# A helical minibinder against a Spo0E-like protein

An exposed leucine, flanked by a glycine and an isoleucine, marks this site on a Spo0E-like sporulation regulatory protein from Bacillales. Charged side chains line the edges of the site, and a 90-residue minibinder meets it with helices 1 and 3.

Target sequence: MLGFMCNGKEAEEMEYLLKRELEELLLDLTDDRLDGLIRHSMEERYKIIYKLYKRFASPKDIIKYVRKPSSKISKNKI

Starting binder: SRAEREREDRRFARIIKKNLPWALLILEGMVAIVQDPSLARKLERIEAKAREVMETDPSPEEILALYREMQELYDELQAGLERIRRELQQ

The two are predicted to dock like this:
Amino acid sequence: MLGFMCNGKEAEEMEYLLKRELEELLLDLTDDRLDGLIRHSMEERYKIIYKLYKRFASPKDIIKYVRKPSSKISKNKI
Amino acid sequence: SRAEREREDRRFARIIKKNLPWALLILEGMVAIVQDPSLARKLERIEAKAREVMETDPSPEEILALYREMQELYDELQAGLERIRRELQQ
Repeated sequence: MLGFMCNGKEAEEMEYLLKRELEELLLDLTDDRLDGLIRHSMEERYKIIYKLYKRFASPKDIIKYVRKPSSKISKNKI
Repeated sequence: SRAEREREDRRFARIIKKNLPWALLILEGMVAIVQDPSLARKLERIEAKAREVMETDPSPEEILALYREMQELYDELQAGLERIRRELQQ
């Protein structure tokens, strides 16, 4: 577990940077031709970035970027 | 067309490049679970190639070639994970 402290301006910049990455990932994830390892990688990256984003973003924005994983039962559970 | 294919390749290469560290971490995790020495050696070669390729501002072709190797290993590891999953259910 790592923690850090930041001031208001640093927090605003973190929120902006994390939001930008989430938006880019969302756009790429709309392309169903991206599958396999690259899609797996983007999904995992989104989870981590979203987890960080929730620590900086307003409740409204947190809800906006909620991403439901496939609601179907995964065929290849690990 | 050739121009469309080249644009698609550049786009895909950019996406791969940005997500490459996460792709490698996924492969590392899978290797640790599957515990197949030949697949572990394959990952070591891929990691060495990734370091070399990324040091030199790689072309889209170099990134795509690296990714094809990574995707092949991913498929082999998925098969290994599936074997383990079946054995644990018995």

All structures and effects described here are computed, with predicted complexes judged at their interface, and none is measured. Each variant is built on and compared with the template, the best design up to that point.

## Along the helix 1 face

What follows from N19K/L27F, both on helix 1?

Result: The predicted effect is strongly negative. In the template, binder Asn19 rests against target Ile38 and binder Leu27 against target Leu37. The variant has no reliably modelled binding arrangement, so there are no new contacts to read, and neither change can be singled out.

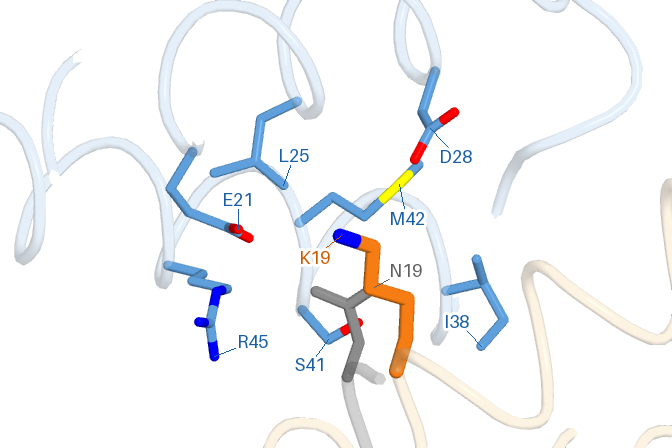
N19K is shown among target Asp28, Ile38, Met42 and Arg45, with the old side chain gray, the new one orange and target residues blue. The close-ups each come from a single predicted structure, whose polar contacts are dashed; the text counts only contacts that most of the models share.

How does F12E/E82Q, spanning helices 1 and 3, compare?

Result: Predicted binding is essentially unchanged. Binder Phe12 lies against target Leu34, whereas glutamate there finds no lasting partner, and position 82 has none before or after. The phenylalanine contact appears dispensable in this pair.

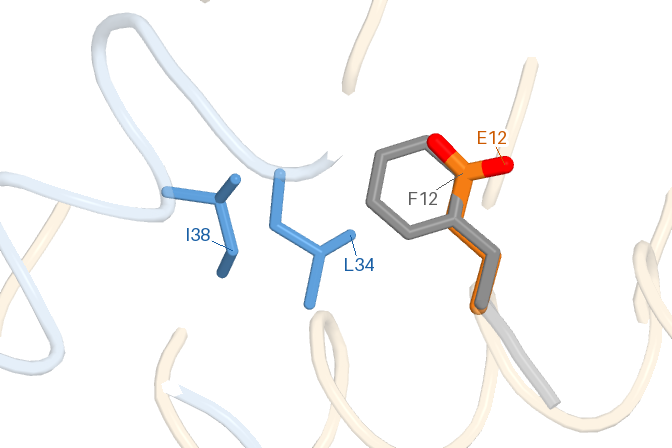
F12E is shown with target Leu34 and Ile38.

What does R11Y/Y67M do, again on helices 1 and 3?

Result: It is predicted to be beneficial and becomes the template. Binder Arg11 forms a salt bridge with target Asp31 but sits near the like charge of target Arg33. Tyrosine hydrogen-bonds to Asp31 and packs against it, plausibly keeping a partner without the repulsion.

Binder Met67 retains the tyrosine's packing on target Ile38, but loses its hydrogen bond to that residue's backbone and its contact with target Leu37. Binder Phe12 also reaches target Arg33, and binder Ile15 reaches target Leu34 and Met42. The credit belongs to the pair.

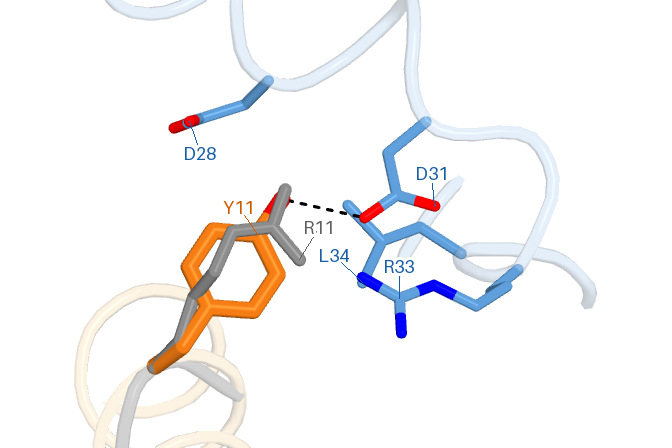
R11Y is shown with target Asp28, Asp31, Arg33 and Leu34.

How does Y11L/A23P fare on helix 1?

Result: Predicted binding is greatly reduced. Binder Leu11 cannot hydrogen-bond to target Asp31 and only grazes target Arg33. Binder Pro23 extends alanine's contact with target Leu37 to Ile38 and Ser41, but proline lacks an amide hydrogen and tends to distort helices. Salt bridges shift too: binder Glu8 loses target Arg33, and binder Lys18 trades target Glu21 for Asp28. Either change could be responsible.

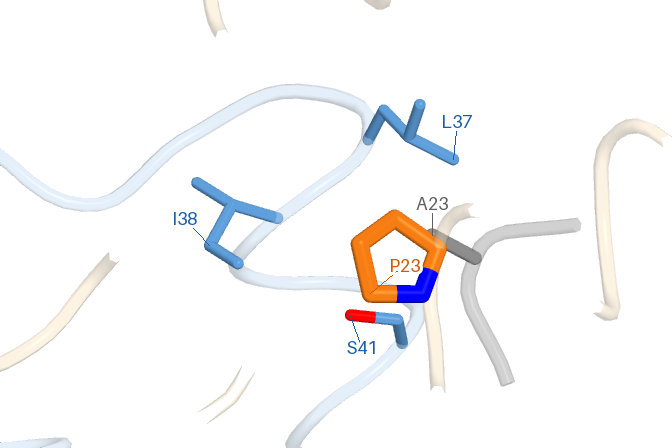
A23P is shown with target Leu37, Ile38 and Ser41.

## Beside target Ile38 and His40

Does I16L, a swap of isomers on helix 1, matter?

Result: The variant is inferior by the score. Both side chains pack against target Ile38, so the contacts do not explain the loss. Isoleucine's shape may simply fit better.

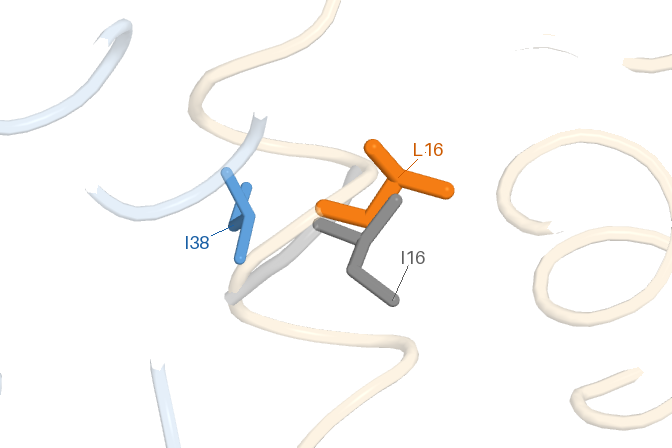
I16L is shown with target Ile38.

What about I15V, one residue earlier?

Result: The change is predicted to be neutral. The shorter valine keeps target Leu34 and Ile38 but no longer reaches Asp28 or Met42. Binder Tyr11 moves its hydrogen bond from target Asp31 to Asp28 and packs on Asp28 and Leu34, perhaps compensating.

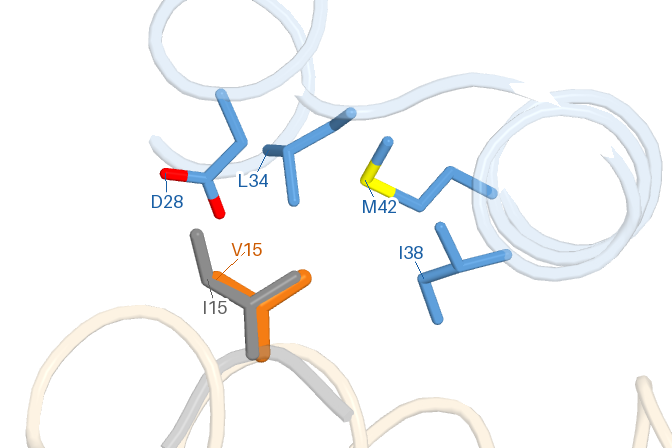
I15V is shown with target Asp28, Leu34, Ile38 and Met42.

What is the effect of Y74H on helix 3?

Result: Predicted binding is about the same. Binder Tyr74 covers target Gly36 and Leu37 and hydrogen-bonds to target His40. The smaller histidine keeps only Leu37, which binder Met67 now also touches. The hydrogen bond therefore seems optional.

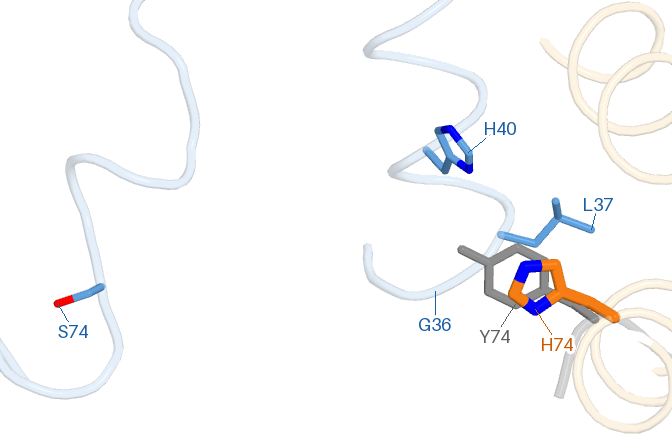
Y74H is shown with target Gly36, Leu37 and His40.

## The charged edges

How does W22M, on helix 1, turn out?

Result: The predicted effect is positive, and this variant is the new template. Binder Trp22 packs against target Ser41 and Arg45. Methionine keeps both and adds target Glu44, while binder Asn19 gains a hydrogen bond to Arg45. A slim, flexible chain may fit among these polar side chains better than a rigid ring system. The gain comes although binder Ile15 and Asn19 lose target Met42, and binder Met67 loses target Ile38.

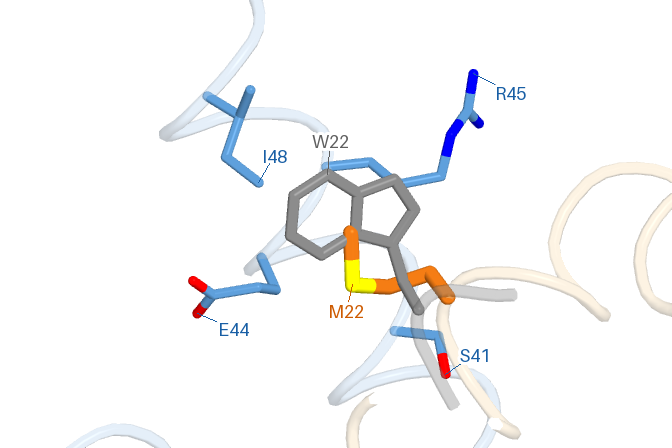
W22M is shown with target Ser41, Glu44, Arg45 and Ile48.

What happens with K18W, a helical turn away?

Result: The predicted effect is negligible. Binder Lys18 forms salt bridges with target Glu21 and Glu24, whereas tryptophan merely brushes target Arg45. Ion pairs at an edge compete with water, which may explain why these add little.

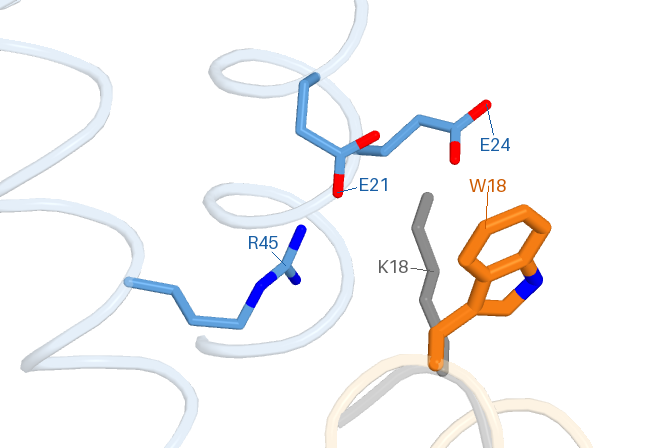
K18W is shown with target Glu21, Glu24 and Arg45.

And the charge reversal E8R, early in helix 1?

Result: It is predicted to be neutral. Binder Glu8 gives up its salt bridge with target Arg33, and the new arginine hardly meets that residue. A long side chain can probably turn away from a like charge here.

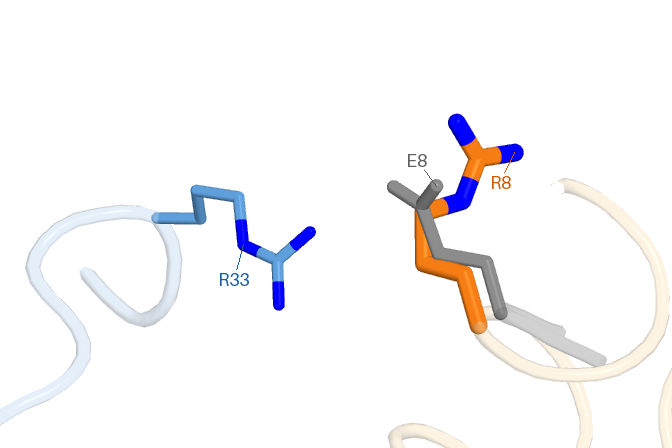
E8R is shown with target Arg33.

## Around target Leu37

How does Y74I, on helix 3, compare with the template?

Result: The change is predicted to be deleterious. Isoleucine keeps target Leu37 but loses Gly36 and His40. Histidine gave up those contacts without penalty, so the cause probably lies elsewhere. Binder Met67 gains Leu37, but binder Ile15 leaves target Ile38 and binder Gln71 loses its hydrogen bond to the Leu37 backbone. A side chain branched close to the helix may shift how the binder sits.

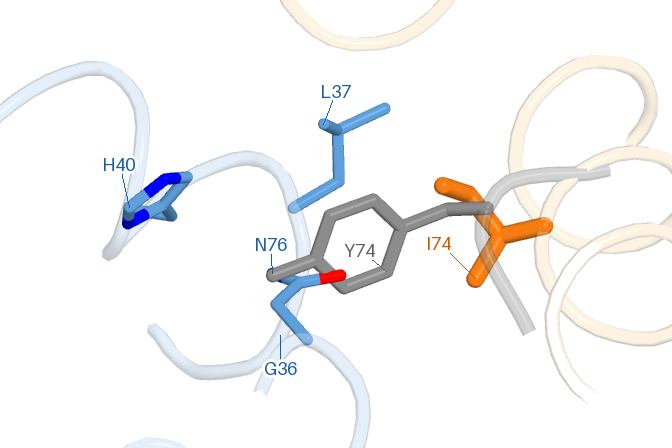
Y74I is shown with target Gly36, Leu37 and His40.

What comes of L27Q/M30L, further along helix 1?

Result: Predicted binding is effectively unchanged. Binder Gln27 packs against target Leu37 as leucine does, presumably through its methylene groups. Position 30 makes no persistent contact either way, and binder Ile26 gains target Glu44.

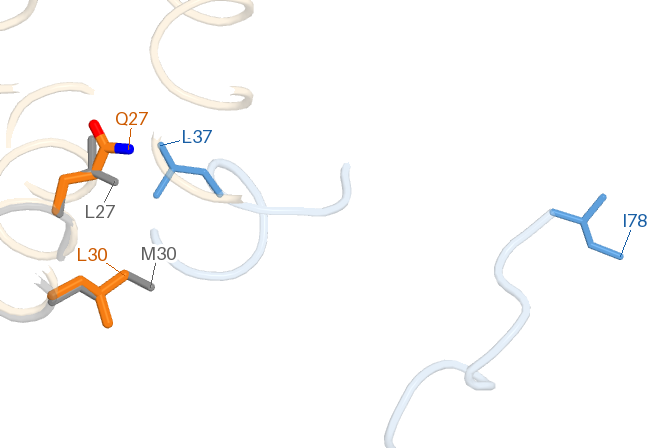
L27Q/M30L is shown with target Leu37 and Ile78.

What does L27F do by itself?

Result: Its predicted effect is neutral. The ring keeps target Leu37, although binder Ile26 loses that contact and binder Ala23 loses a backbone hydrogen bond to target Ser41.

This points to N19K as the likelier problem in N19K/L27F, perhaps because lysine brings positive charge near target Ile38 and Arg45. That remains an inference, since the templates differ and N19K is not tested alone.

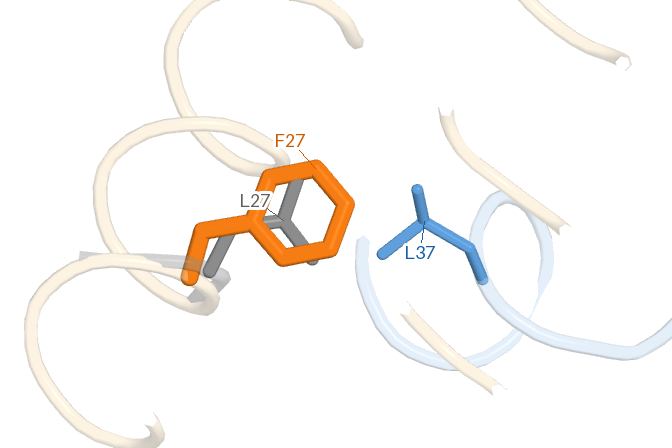
L27F is shown with target Leu37.

How does the neighbouring change I26L fare?

Result: It is level with the template by the score. Leucine preserves the packing on target Leu37, His40 and Ser41 and adds Glu44. Unlike position 16, this spot seems to accept either isomer.

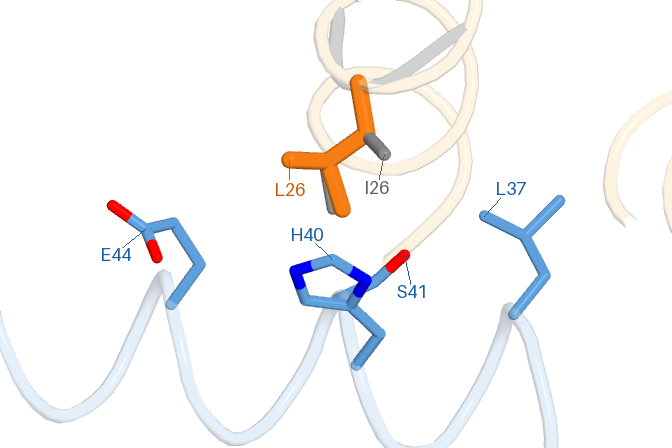
I26L is shown with target Leu37, His40, Ser41 and Glu44.

What follows from A23V, which enlarges a small helix 1 residue?

Result: Predicted binding stays about the same. Valine retains target Leu37 but not the backbone hydrogen bond to target Ser41. Binder Met67 gains target Leu37 and Ile38, while binder Met70 loses Leu37 and binder Tyr74 loses target Gly36. The packing appears to redistribute around the extra bulk.

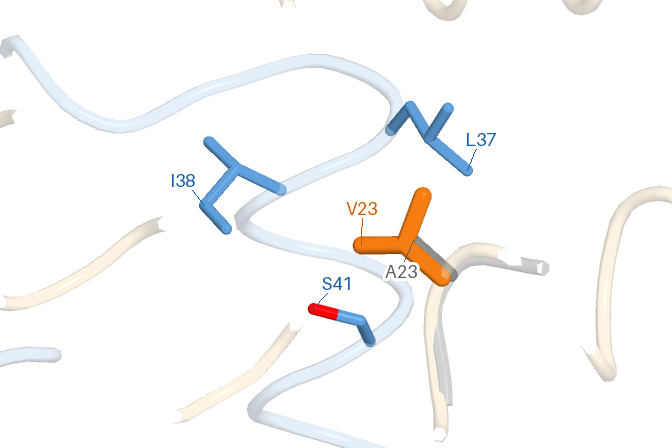
A23V is shown with target Leu37, Ile38 and Ser41.

Does M30Q, on the same helix, make a difference?

Result: The change is predicted to be neutral. Binder Met30 has no consistent partner, and glutamine only skims target His40, as expected of a peripheral position.

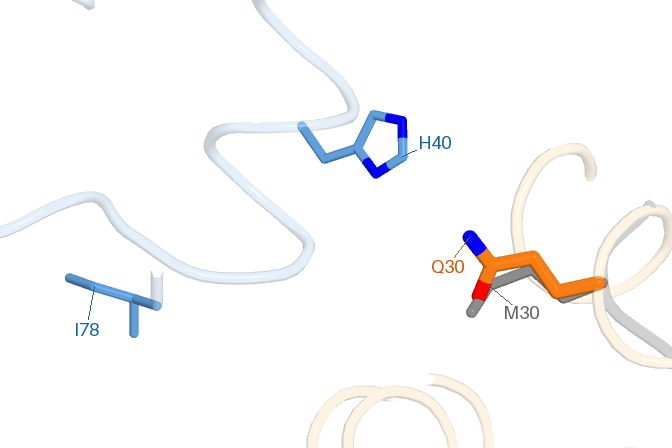
M30Q is shown with target His40 and Ile78.

How does I33K/Y74K compare, with lysines on helices 1 and 3?

Result: Predicted binding is roughly unchanged. Binder position 33 has no stable target contact in either form. Binder Lys74 keeps target Leu37 but loses Gly36 and His40, while binder Met67 gains target Leu37 and Ile38. Like histidine, lysine is unbranched at its first side-chain carbon, which may be why it is tolerated where isoleucine is not.

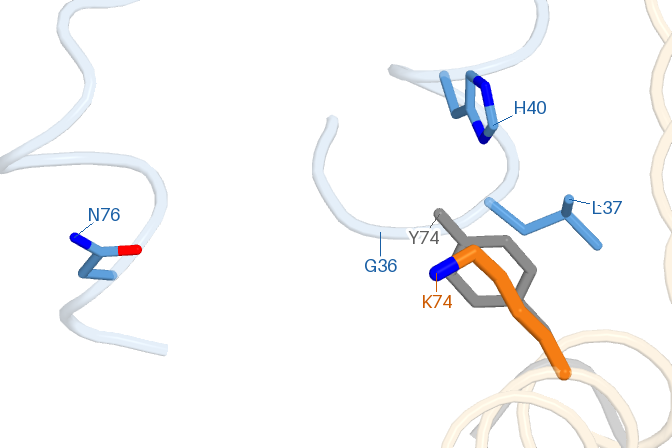
Y74K is shown with target Gly36, Leu37 and His40.

What is the outcome of I26H/Q71F, on helices 1 and 3?

Result: The predicted effect is negative. Binder His26 keeps target Leu37 and His40 but loses Ser41. Binder Phe71 packs on target Leu37 and Ile38 in place of glutamine's hydrogen bond to the Leu37 backbone. Binder Asn19 gains target Met42, but binder Tyr74 stops packing on His40 and binder Ile15 leaves Ile38. The two changes cannot be separated, though the lost Gln71 bond and Ile15 contact echo Y74I.

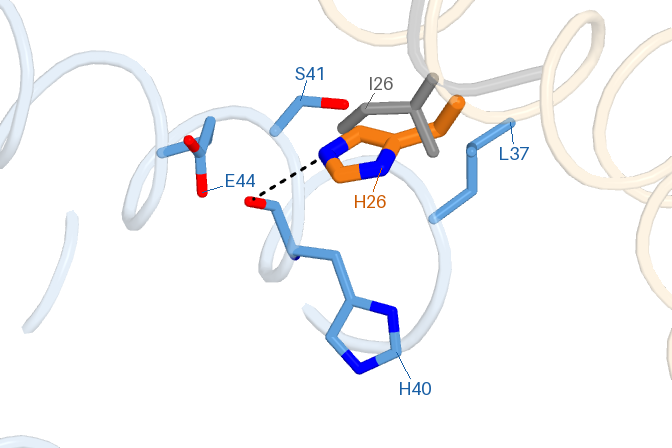
I26H is shown with target Leu37, His40, Ser41 and Glu44.

## What the target wants

The best design carries R11Y/W22M/Y67M. It is superior to the starting binder by the score, and its interface is predicted with confidence.

Final binder: SRAEREREDRYFARIIKKNLPMALLILEGMVAIVQDPSLARKLERIEAKAREVMETDPSPEEILALMREMQELYDELQAGLERIRRELQQ

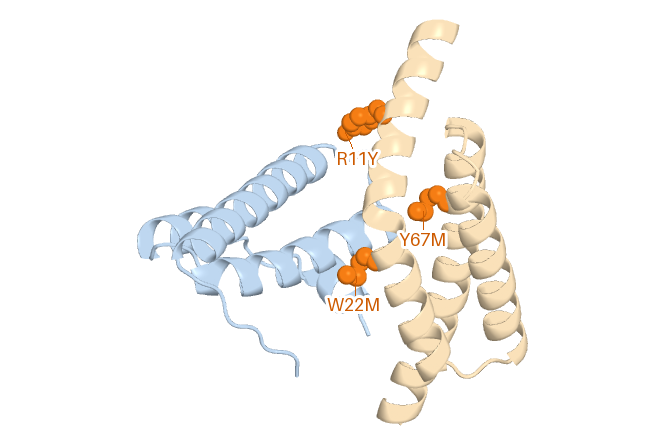
The final complex shows the target in pale blue, the binder in pale orange and the side chains that differ from the start as orange spheres.

The predictions favor a mostly nonpolar cradle for target Leu37 and Ile38. Binder Ala23, Ile26, Leu27, Met70 and Tyr74 surround Leu37, with Gln71 hydrogen-bonding to its backbone, while binder Ile15, Ile16 and Asn19 cover Ile38. Isoleucine is preferred to leucine at binder position 16, whereas position 15 accepts valine, 26 accepts leucine, and 27 is more permissive still.

At the edges, the predictions favor flexible methionine at binder position 22, beside target Ser41, Glu44 and Arg45. They also favor tyrosine at 11, facing target Asp31, in combination with methionine at 67. The salt bridges from binder positions 8 and 18 each appear expendable.

The models argue against isoleucine at binder position 74 and against the pairs N19K/L27F, Y11L/A23P and I26H/Q71F. Within those pairs, lysine at 19, proline within helix 1 and loss of the Gln71 hydrogen bond are plausible but unconfirmed liabilities.